Designing a nanobody against a BolA family protein

The target is a BolA family transcriptional regulator from Pseudomonadota, and the sequence used here may be just one domain of it.

Target sequence: MDQSKRLIAIEERLRESLSVELLEIADESHMHKGHPGAASGGSHFALTIAAREFDGITLVERHRLIYSALAEFIPADIHALRITIITTQNSSNRAN

The binder is a nanobody, a single antibody domain with three variable loops, CDR1, CDR2 and CDR3.

Starting nanobody: EVQLVESGGGLVQAGGSLRLSCVASGIPVEDLVGAWYRQPPGNERDWVATIIDKHLRYADSVKGRFTVSRDNAKNTLYLQMNSLEPEDTATYYCWDLMHQIWGQGTLVTVSS

Predicted complex (target, then binder):
Amino acid sequence: MDQSKRLIAIEERLRESLSVELLEIADESHMHKGHPGAASGGSHFALTIAAREFDGITLVERHRLIYSALAEFIPADIHALRITIITTQNSSNRAN
Amino acid sequence: EVQLVESGGGLVQAGGSLRLSCVASGIPVEDLVGAWYRQPPGNERDWVATIIDKHLRYADSVKGRFTVSRDNAKNTLYLQMNSLEPEDTATYYCWDLMHQIWGQGTLVTVSS
Repeated sequence: MDQSKRLIAIEERLRESLSVELLEIADESHMHKGHPGAASGGSHFALTIAAREFDGITLVERHRLIYSALAEFIPADIHALRITIITTQNSSNRAN
Repeated sequence: EVQLVESGGGLVQAGGSLRLSCVASGIPVEDLVGAWYRQPPGNERDWVATIIDKHLRYADSVKGRFTVSRDNAKNTLYLQMNSLEPEDTATYYCWDLMHQIWGQGTLVTVSS
């Protein structure tokens, strides 16, 4: 699967599984492995996300929902995933 | 800070069984985005199995013979290997995608 198709598939799966309010996915493969250097497979992504299912649960539970949604992509398509969780002015801010 | 330590490798006859352990520290084992890989002598690391939340996935070459599981009380991930074949000879590694951490590996040698 080429990298742009991989990004689209990951986004679609997240939107199918979660009520996404904000979603940004970026390819960081050349930056992530011992930075800087050649990507070792093009499988390192940064994900910025907000979703309604994250309300009222812990950071660990939020990560679990994300990884569970993406399980079929791991490890063949996703070798590393840097997650930033966004809140919208609520008192609960649990971003990494 | 997260560390993974494999153990349980050894010499075993073809057709035999072996259980590998991966003890996690710095993270509860139920929160691992965890996998087993193996590296046969002179070859690249190959994916063996993944356990992520409730999702279990296996490489075709090991389906029906290997089982991944966890024991939360011991903070340990297991790989049960049955019906071993000489082709299963490899150094086996535990991996956590979330922290990009490998264990140091445990050698399994399957003799015919």

Residues are numbered sequentially along each chain, not by an antibody scheme. The site on the target comprises helical residues V60, H63, R64, Y67, S68, A71 and E72, loop residues I74, P75, I78 and H79, and strand residues A80 and L81.

All structures here are computed models, and all binding outcomes are predictions drawn from them, not measurements. Each step makes one or more mutations in the nanobody and compares the result with the reference, the best design so far, which is initially the starting sequence.

Is D31S, in CDR1, harmful or helpful? Neither, the prediction suggests, and the reference stays. The nanobody's aspartate lies against target V60 and forms a salt bridge with target R64. The small, neutral serine gives up the bridge and only grazes V60, so this charge pair appears dispensable.

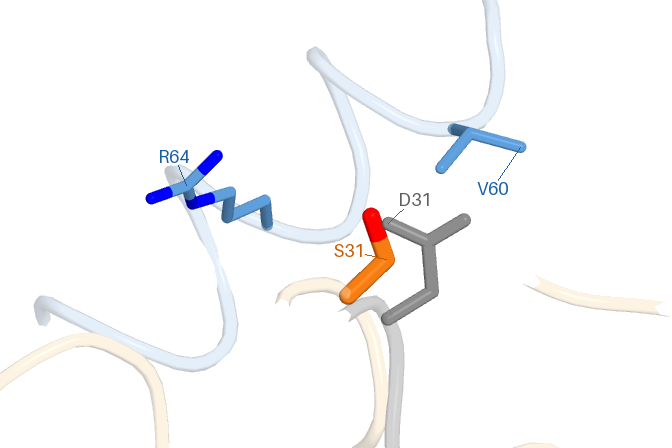
D31S near target V60 and R64, with the old side chain gray, the new one orange and target residues blue, as in all the close-ups. These views use one predicted model apiece and draw its polar contacts as dashes; the text follows the consensus of the predictions, so the two can differ.

Would one expect D53N/R57G/W95F to bind less well than the reference? Yes, weaker binding is predicted, and the variant is dropped. In the reference, CDR2 residue D53 meets target R64 and S68, its loopmate R57 touches target E72 and hydrogen-bonds to the backbone of I74, and W95 in CDR3 rests on target H79. The variant loses two charges and shrinks an aromatic ring system, but it cannot be placed reliably, so the cause is unclear.

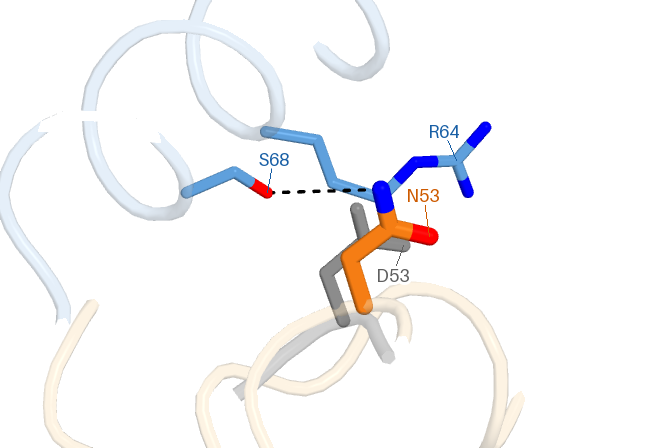
D53N with target R64 and S68.

For binding, is L97M in CDR3 an upgrade or a downgrade? A predicted upgrade, and it becomes the reference. Leucine sits among target Y67, I74, I78, H79 and A80, and methionine keeps all of these except I78. An unbranched, flexible side chain may settle more comfortably into this largely hydrophobic patch, though the contacts alone do not explain the gain.

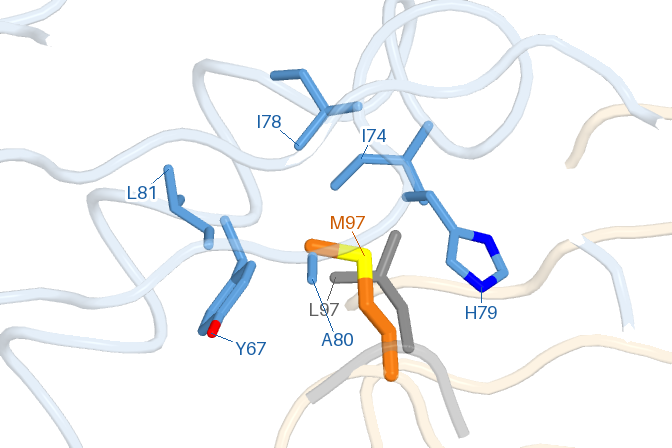
L97M among target Y67, I74, I78, H79, A80 and L81.

Would I52L, in CDR2, bind less well than the reference? Yes, it is predicted to, and isoleucine stays. Isoleucine touches target Y67, A71 and I74, whereas leucine trades I74 for S68. Nearby, the nanobody's D53 loses its hold on S68, and H55 loses its hydrogen bond to that residue's backbone. A new salt bridge from D53 to target R64 and a contact from nanobody Q100 to target A80 apparently do not compensate. Moving the side chain's branch outward seems to disturb the loop's seating.

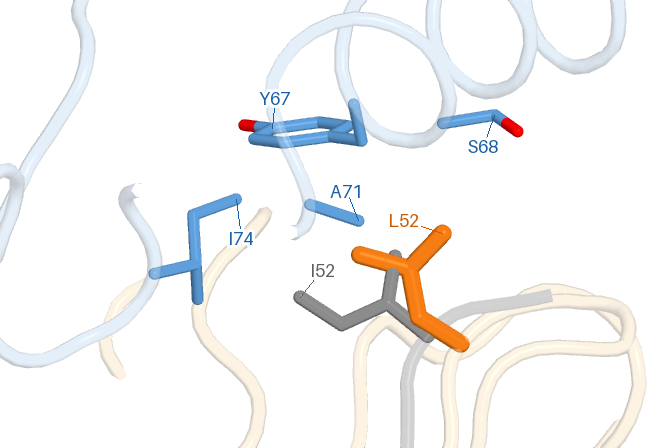
I52L with target Y67, S68, A71 and I74.

Is G34A/I52V/M98R harmful or helpful? Helpful, according to the models, and all three mutations enter the reference. Valine at 52 branches close to the backbone, like isoleucine, and still meets target Y67, A71 and I74. In CDR3, R98 lies against Y67 as methionine did, while position 34 in CDR1 makes no lasting contact either way. Elsewhere, the nanobody's W95 gains target P75 and M97 reaches I78, as D31 leaves V60. The fit may be snugger, but no single mutation can take the credit.

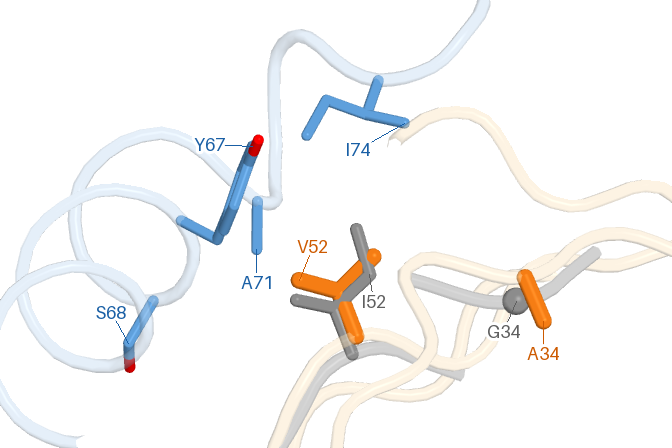
I52V and G34A, shown with target Y67, S68, A71 and I74.

Should we anticipate weaker binding from E30L/D31E/Q100M? Yes, the prediction is much weaker, and none is kept. Position 30 in CDR1 only brushes target R64 before and after. E31 touches target V60 but loses the salt bridge to R64. In CDR3, methionine lies against target A80 in place of glutamine's hydrogen bond to the backbone of H79, and framework residue Y37 gains target P75. Since D31S shed the bridge harmlessly, the lost hydrogen bond is the likelier suspect, though unproven.

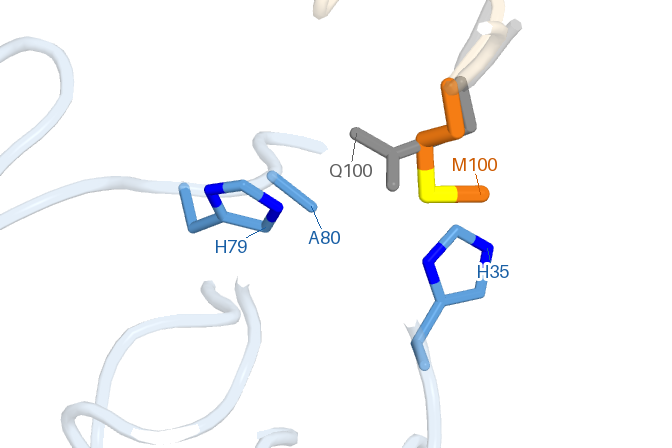
Q100M near target H35, H79 and A80.

Is V33M/D53N/H55I an upgrade or a downgrade? A large predicted downgrade, so the reference stands. There, V33 in CDR1 fits against target Y67 and I74, D53 hydrogen-bonds to target S68, and H55 in CDR2 bonds to both the side chain and backbone of S68 while touching A71. Isoleucine cannot make those bonds, and methionine needs more room than valine. Either could matter, but the variant yields no trustworthy complex to inspect.

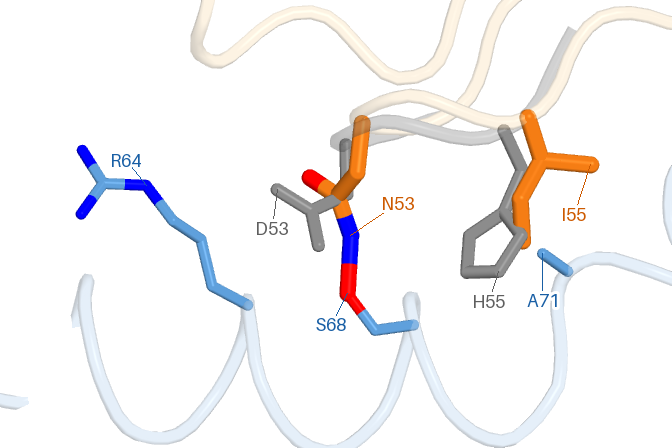
H55I and D53N with target R64, S68 and A71.

Would W95Y bind less well than the reference? Yes, far less well in the prediction, and tryptophan is retained. It spans target P75 and H79, and with tyrosine the model finds no convincing placement for the nanobody. Proline and histidine rings both sit well against a broad aromatic face, which a single ring probably cannot supply here.

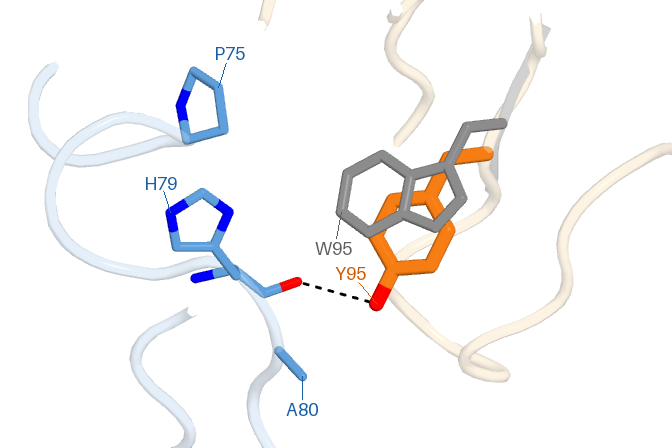
W95Y with target P75, H79 and A80.

Does R57K harm or help? Neither, as modelled, so arginine remains. Arginine rests against target E72 and hydrogen-bonds to the backbone of I74, while lysine bonds to the backbones of both. Each offers a long, positively charged donor suited to backbone carbonyls at the end of a helix, which may be why they are interchangeable.

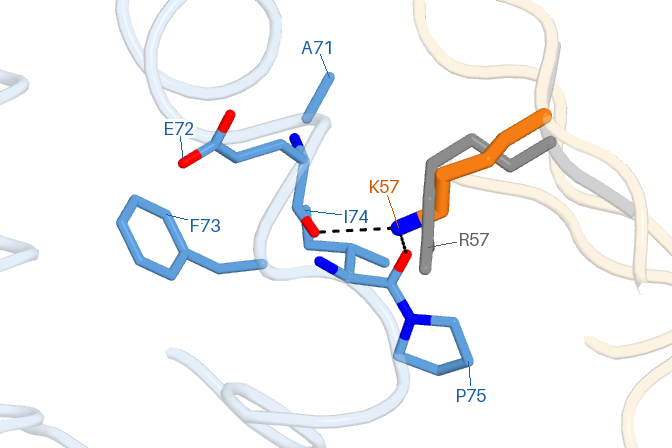
R57K with target A71, E72, F73, I74 and P75.

Would one expect R57Y/Q100H to weaken binding? Yes, the predicted loss is large, and both are discarded. The original side chains hydrogen-bond to the target's backbone, R57 at I74 and Q100 at H79. Stiffer rings may be unable to present a donor at the same spots, but the variant's orientation is too uncertain to check.

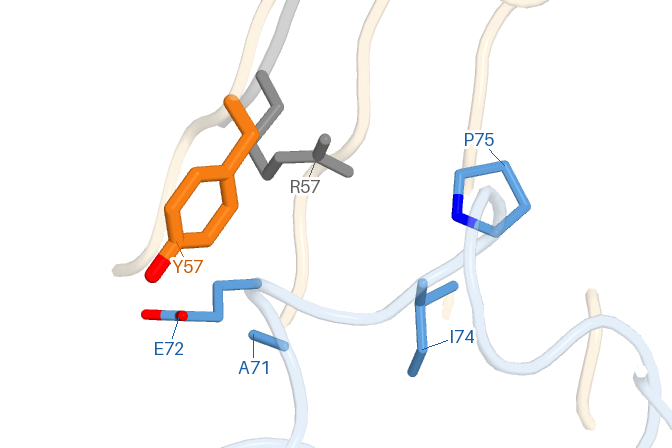
R57Y with target A71, E72, I74 and P75.

For binding, is Q100E an upgrade or a downgrade? A downgrade, the models say, and glutamine stays. The hydrogen bond to the backbone of target H79 disappears, leaving only a glancing contact with A80. Glutamate has nearly the same shape but carries a negative charge and lacks the amide NH2, which suggests that this position needs a neutral hydrogen-bond donor.

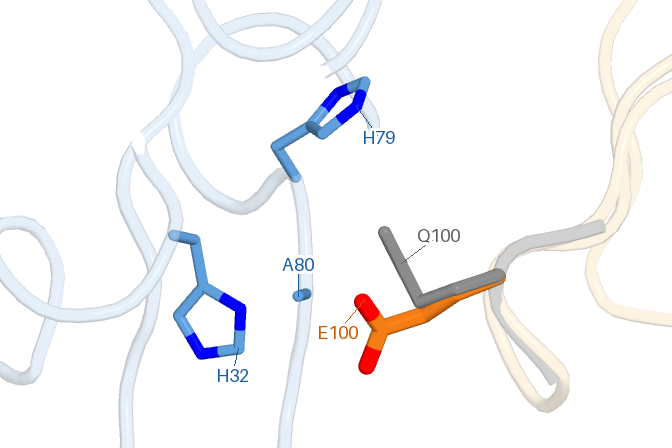
Q100E near target H32, H79 and A80.

Would T50I/V52L/Q100K bind less well than the reference? Yes, much less well by prediction, and it is set aside. In the reference, T50 in CDR2 skims target I74 and P75, V52 fits against Y67, A71 and I74, and Q100 bonds to the backbone of H79. The variant has no dependable binding geometry. Leucine at 52 has already fared badly alone, and a bulkier residue at 50 and a charge at 100 may add to the trouble.

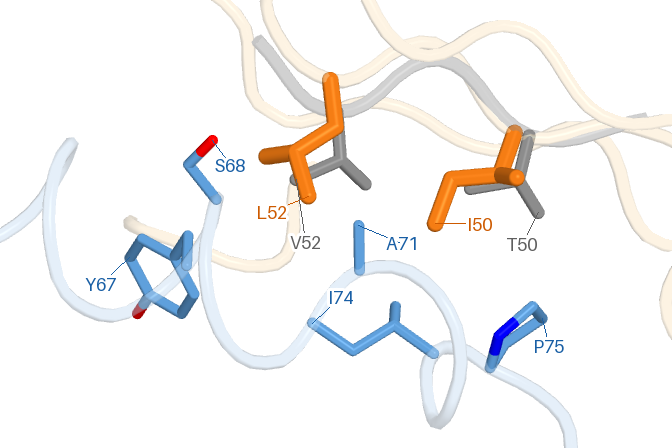
V52L and T50I with target Y67, S68, A71, I74 and P75.

Is R57N/H99N/Q100E harmful or helpful? Harmful, the prediction indicates, and the reference is unchanged. The short asparagine at 57 loses the bond to target I74 and only just reaches A71 and E72. E100 again loses the bond to target H79, and position 99 in CDR3 has no stable contact in either form. Q100E is unfavorable by itself, so the effect of the other two remains uncertain.

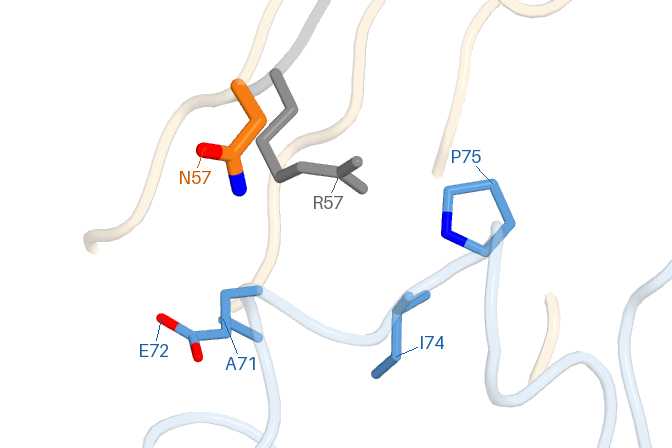
R57N with target A71, E72, I74 and P75.

Should we anticipate weaker binding from D31Q/H99Q? No, stronger binding is predicted, and this becomes the reference. Q31 gives up the salt bridge with target R64 and settles against V60, while the nanobody's D53 now pairs with R64. Position 99 still has no steady partner. Removing the charge at 31 may free R64 for D53, but serine there brought no gain earlier, and the two mutations are not tested separately.

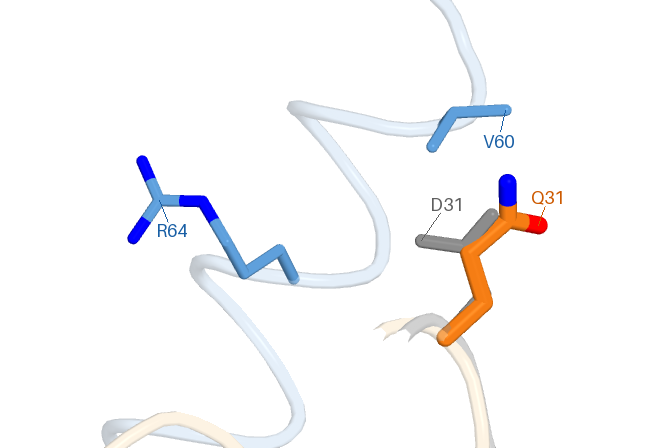
D31Q with target V60 and R64.

Is V52W an upgrade or a downgrade? A steep predicted downgrade, and valine is kept. Valine nestles against target Y67, A71 and I74, whereas the tryptophan variant cannot be docked with any certainty. Its large, rigid rings probably overfill a space that seems to suit a compact side chain.

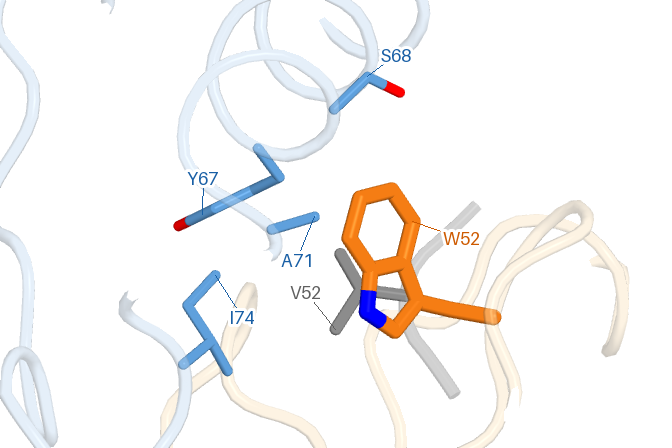
V52W with target Y67, S68, A71 and I74.

Would V52L/M97A/R98W bind less well than the reference? Yes, far less well in the models, so it goes no further. With no credible complex, we can only reason from the reference. Alanine is too short to replace methionine across target Y67, I74, I78, H79 and A80. Tryptophan puts bulk where R98 meets Y67, and leucine brings back a shape already disfavored at 52.

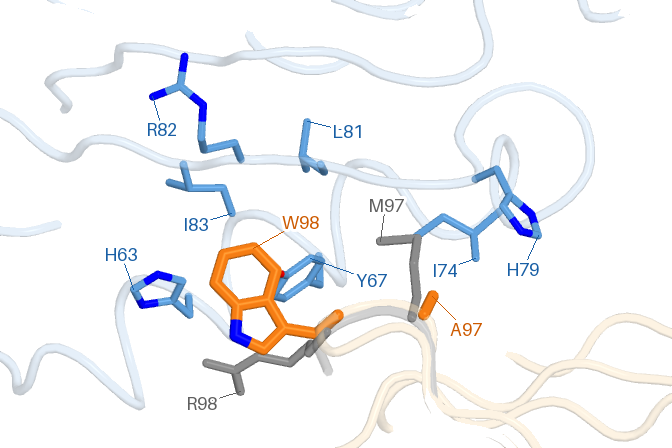
M97A and R98W, laid onto the earlier design's pose, with target H63, Y67, I74, H79, L81, R82 and I83.

Does V33F/H55N harm or help? It does considerable harm, by prediction, and is not adopted. Phenylalanine may crowd target Y67 and I74, where valine fits. Asparagine can form hydrogen bonds, but may not reproduce histidine's hold on target S68 or its contact with A71. The variant's position on the target is unresolved, so both explanations are tentative.

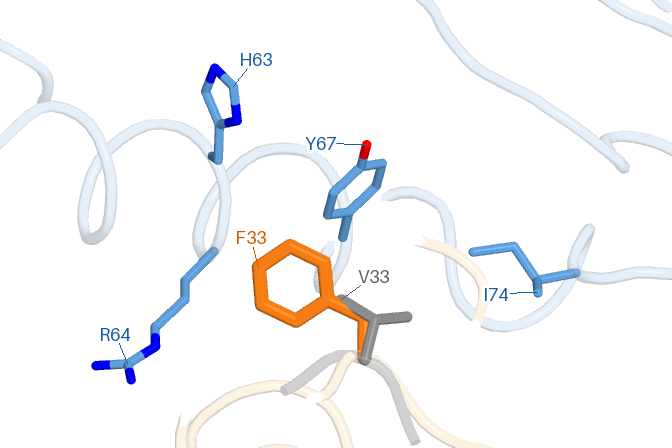
V33F with target H63, R64, Y67 and I74.

Would one expect T50V/R57L/R98H to bind less well than the reference? Yes, much weaker binding is predicted, and the reference holds. Valine removes a hydroxyl near target I74 and P75, leucine cannot make arginine's bond to the backbone of I74, and histidine shortens the side chain meeting Y67. The lost donor at 57 is a plausible cause, though no reliable arrangement emerges to confirm it.

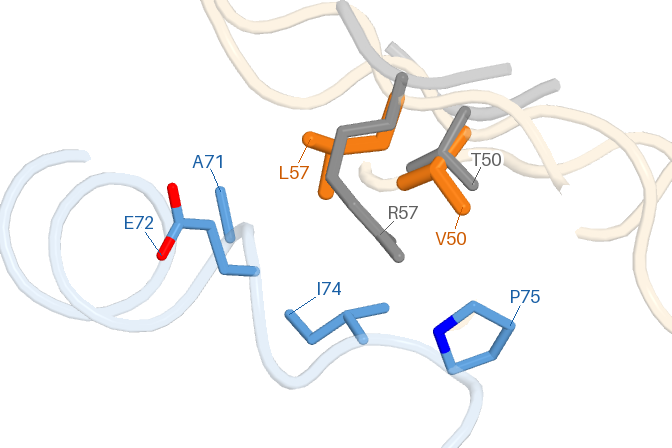
R57L and T50V with target A71, E72, I74 and P75.

The best design overall carries D31Q/G34A/I52V/L97M/M98R/H99Q. It is predicted to bind far better than the starting nanobody, and its interface is modelled with confidence.

Final nanobody: EVQLVESGGGLVQAGGSLRLSCVASGIPVEQLVAAWYRQPPGNERDWVATIVDKHLRYADSVKGRFTVSRDNAKNTLYLQMNSLEPEDTATYYCWDMRQQIWGQGTLVTVSS

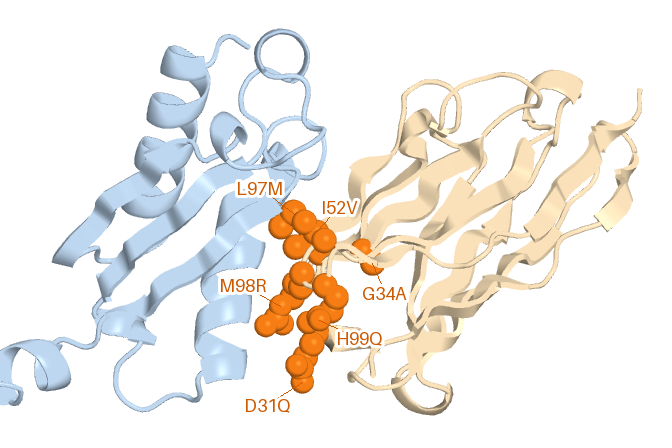
The whole final complex, with the target pale blue, the nanobody pale orange and the side chains that differ from the start as orange spheres.

What does this target want from a binder? The predictions favor a close hydrophobic fit around its Y67, A71 and I74. On the nanobody, that means valine at 33, a compact side chain branched near the backbone at 52, and flexible methionine at 97, reaching on to target I78, H79 and A80. R98 also lies against Y67. Target P75 and H79 favor the broad face of W95, with framework W47 also covering P75.

Around that core, the predictions favor well-placed hydrogen bonds: D53 and H55 to target S68, arginine or lysine at 57 to the backbone of I74, and glutamine at 100 to the backbone of H79. Position 31 can be neutral, and in the best design Q31 meets target V60 while D53 pairs with R64.

The clearest things to avoid, each predicted to hurt on its own, are leucine or tryptophan at 52, tyrosine at 95 and glutamate at 100. Enlarging 33, replacing D53 or H55, shortening 97 and removing the positive charge at 57 also look risky, though these are seen only alongside other mutations.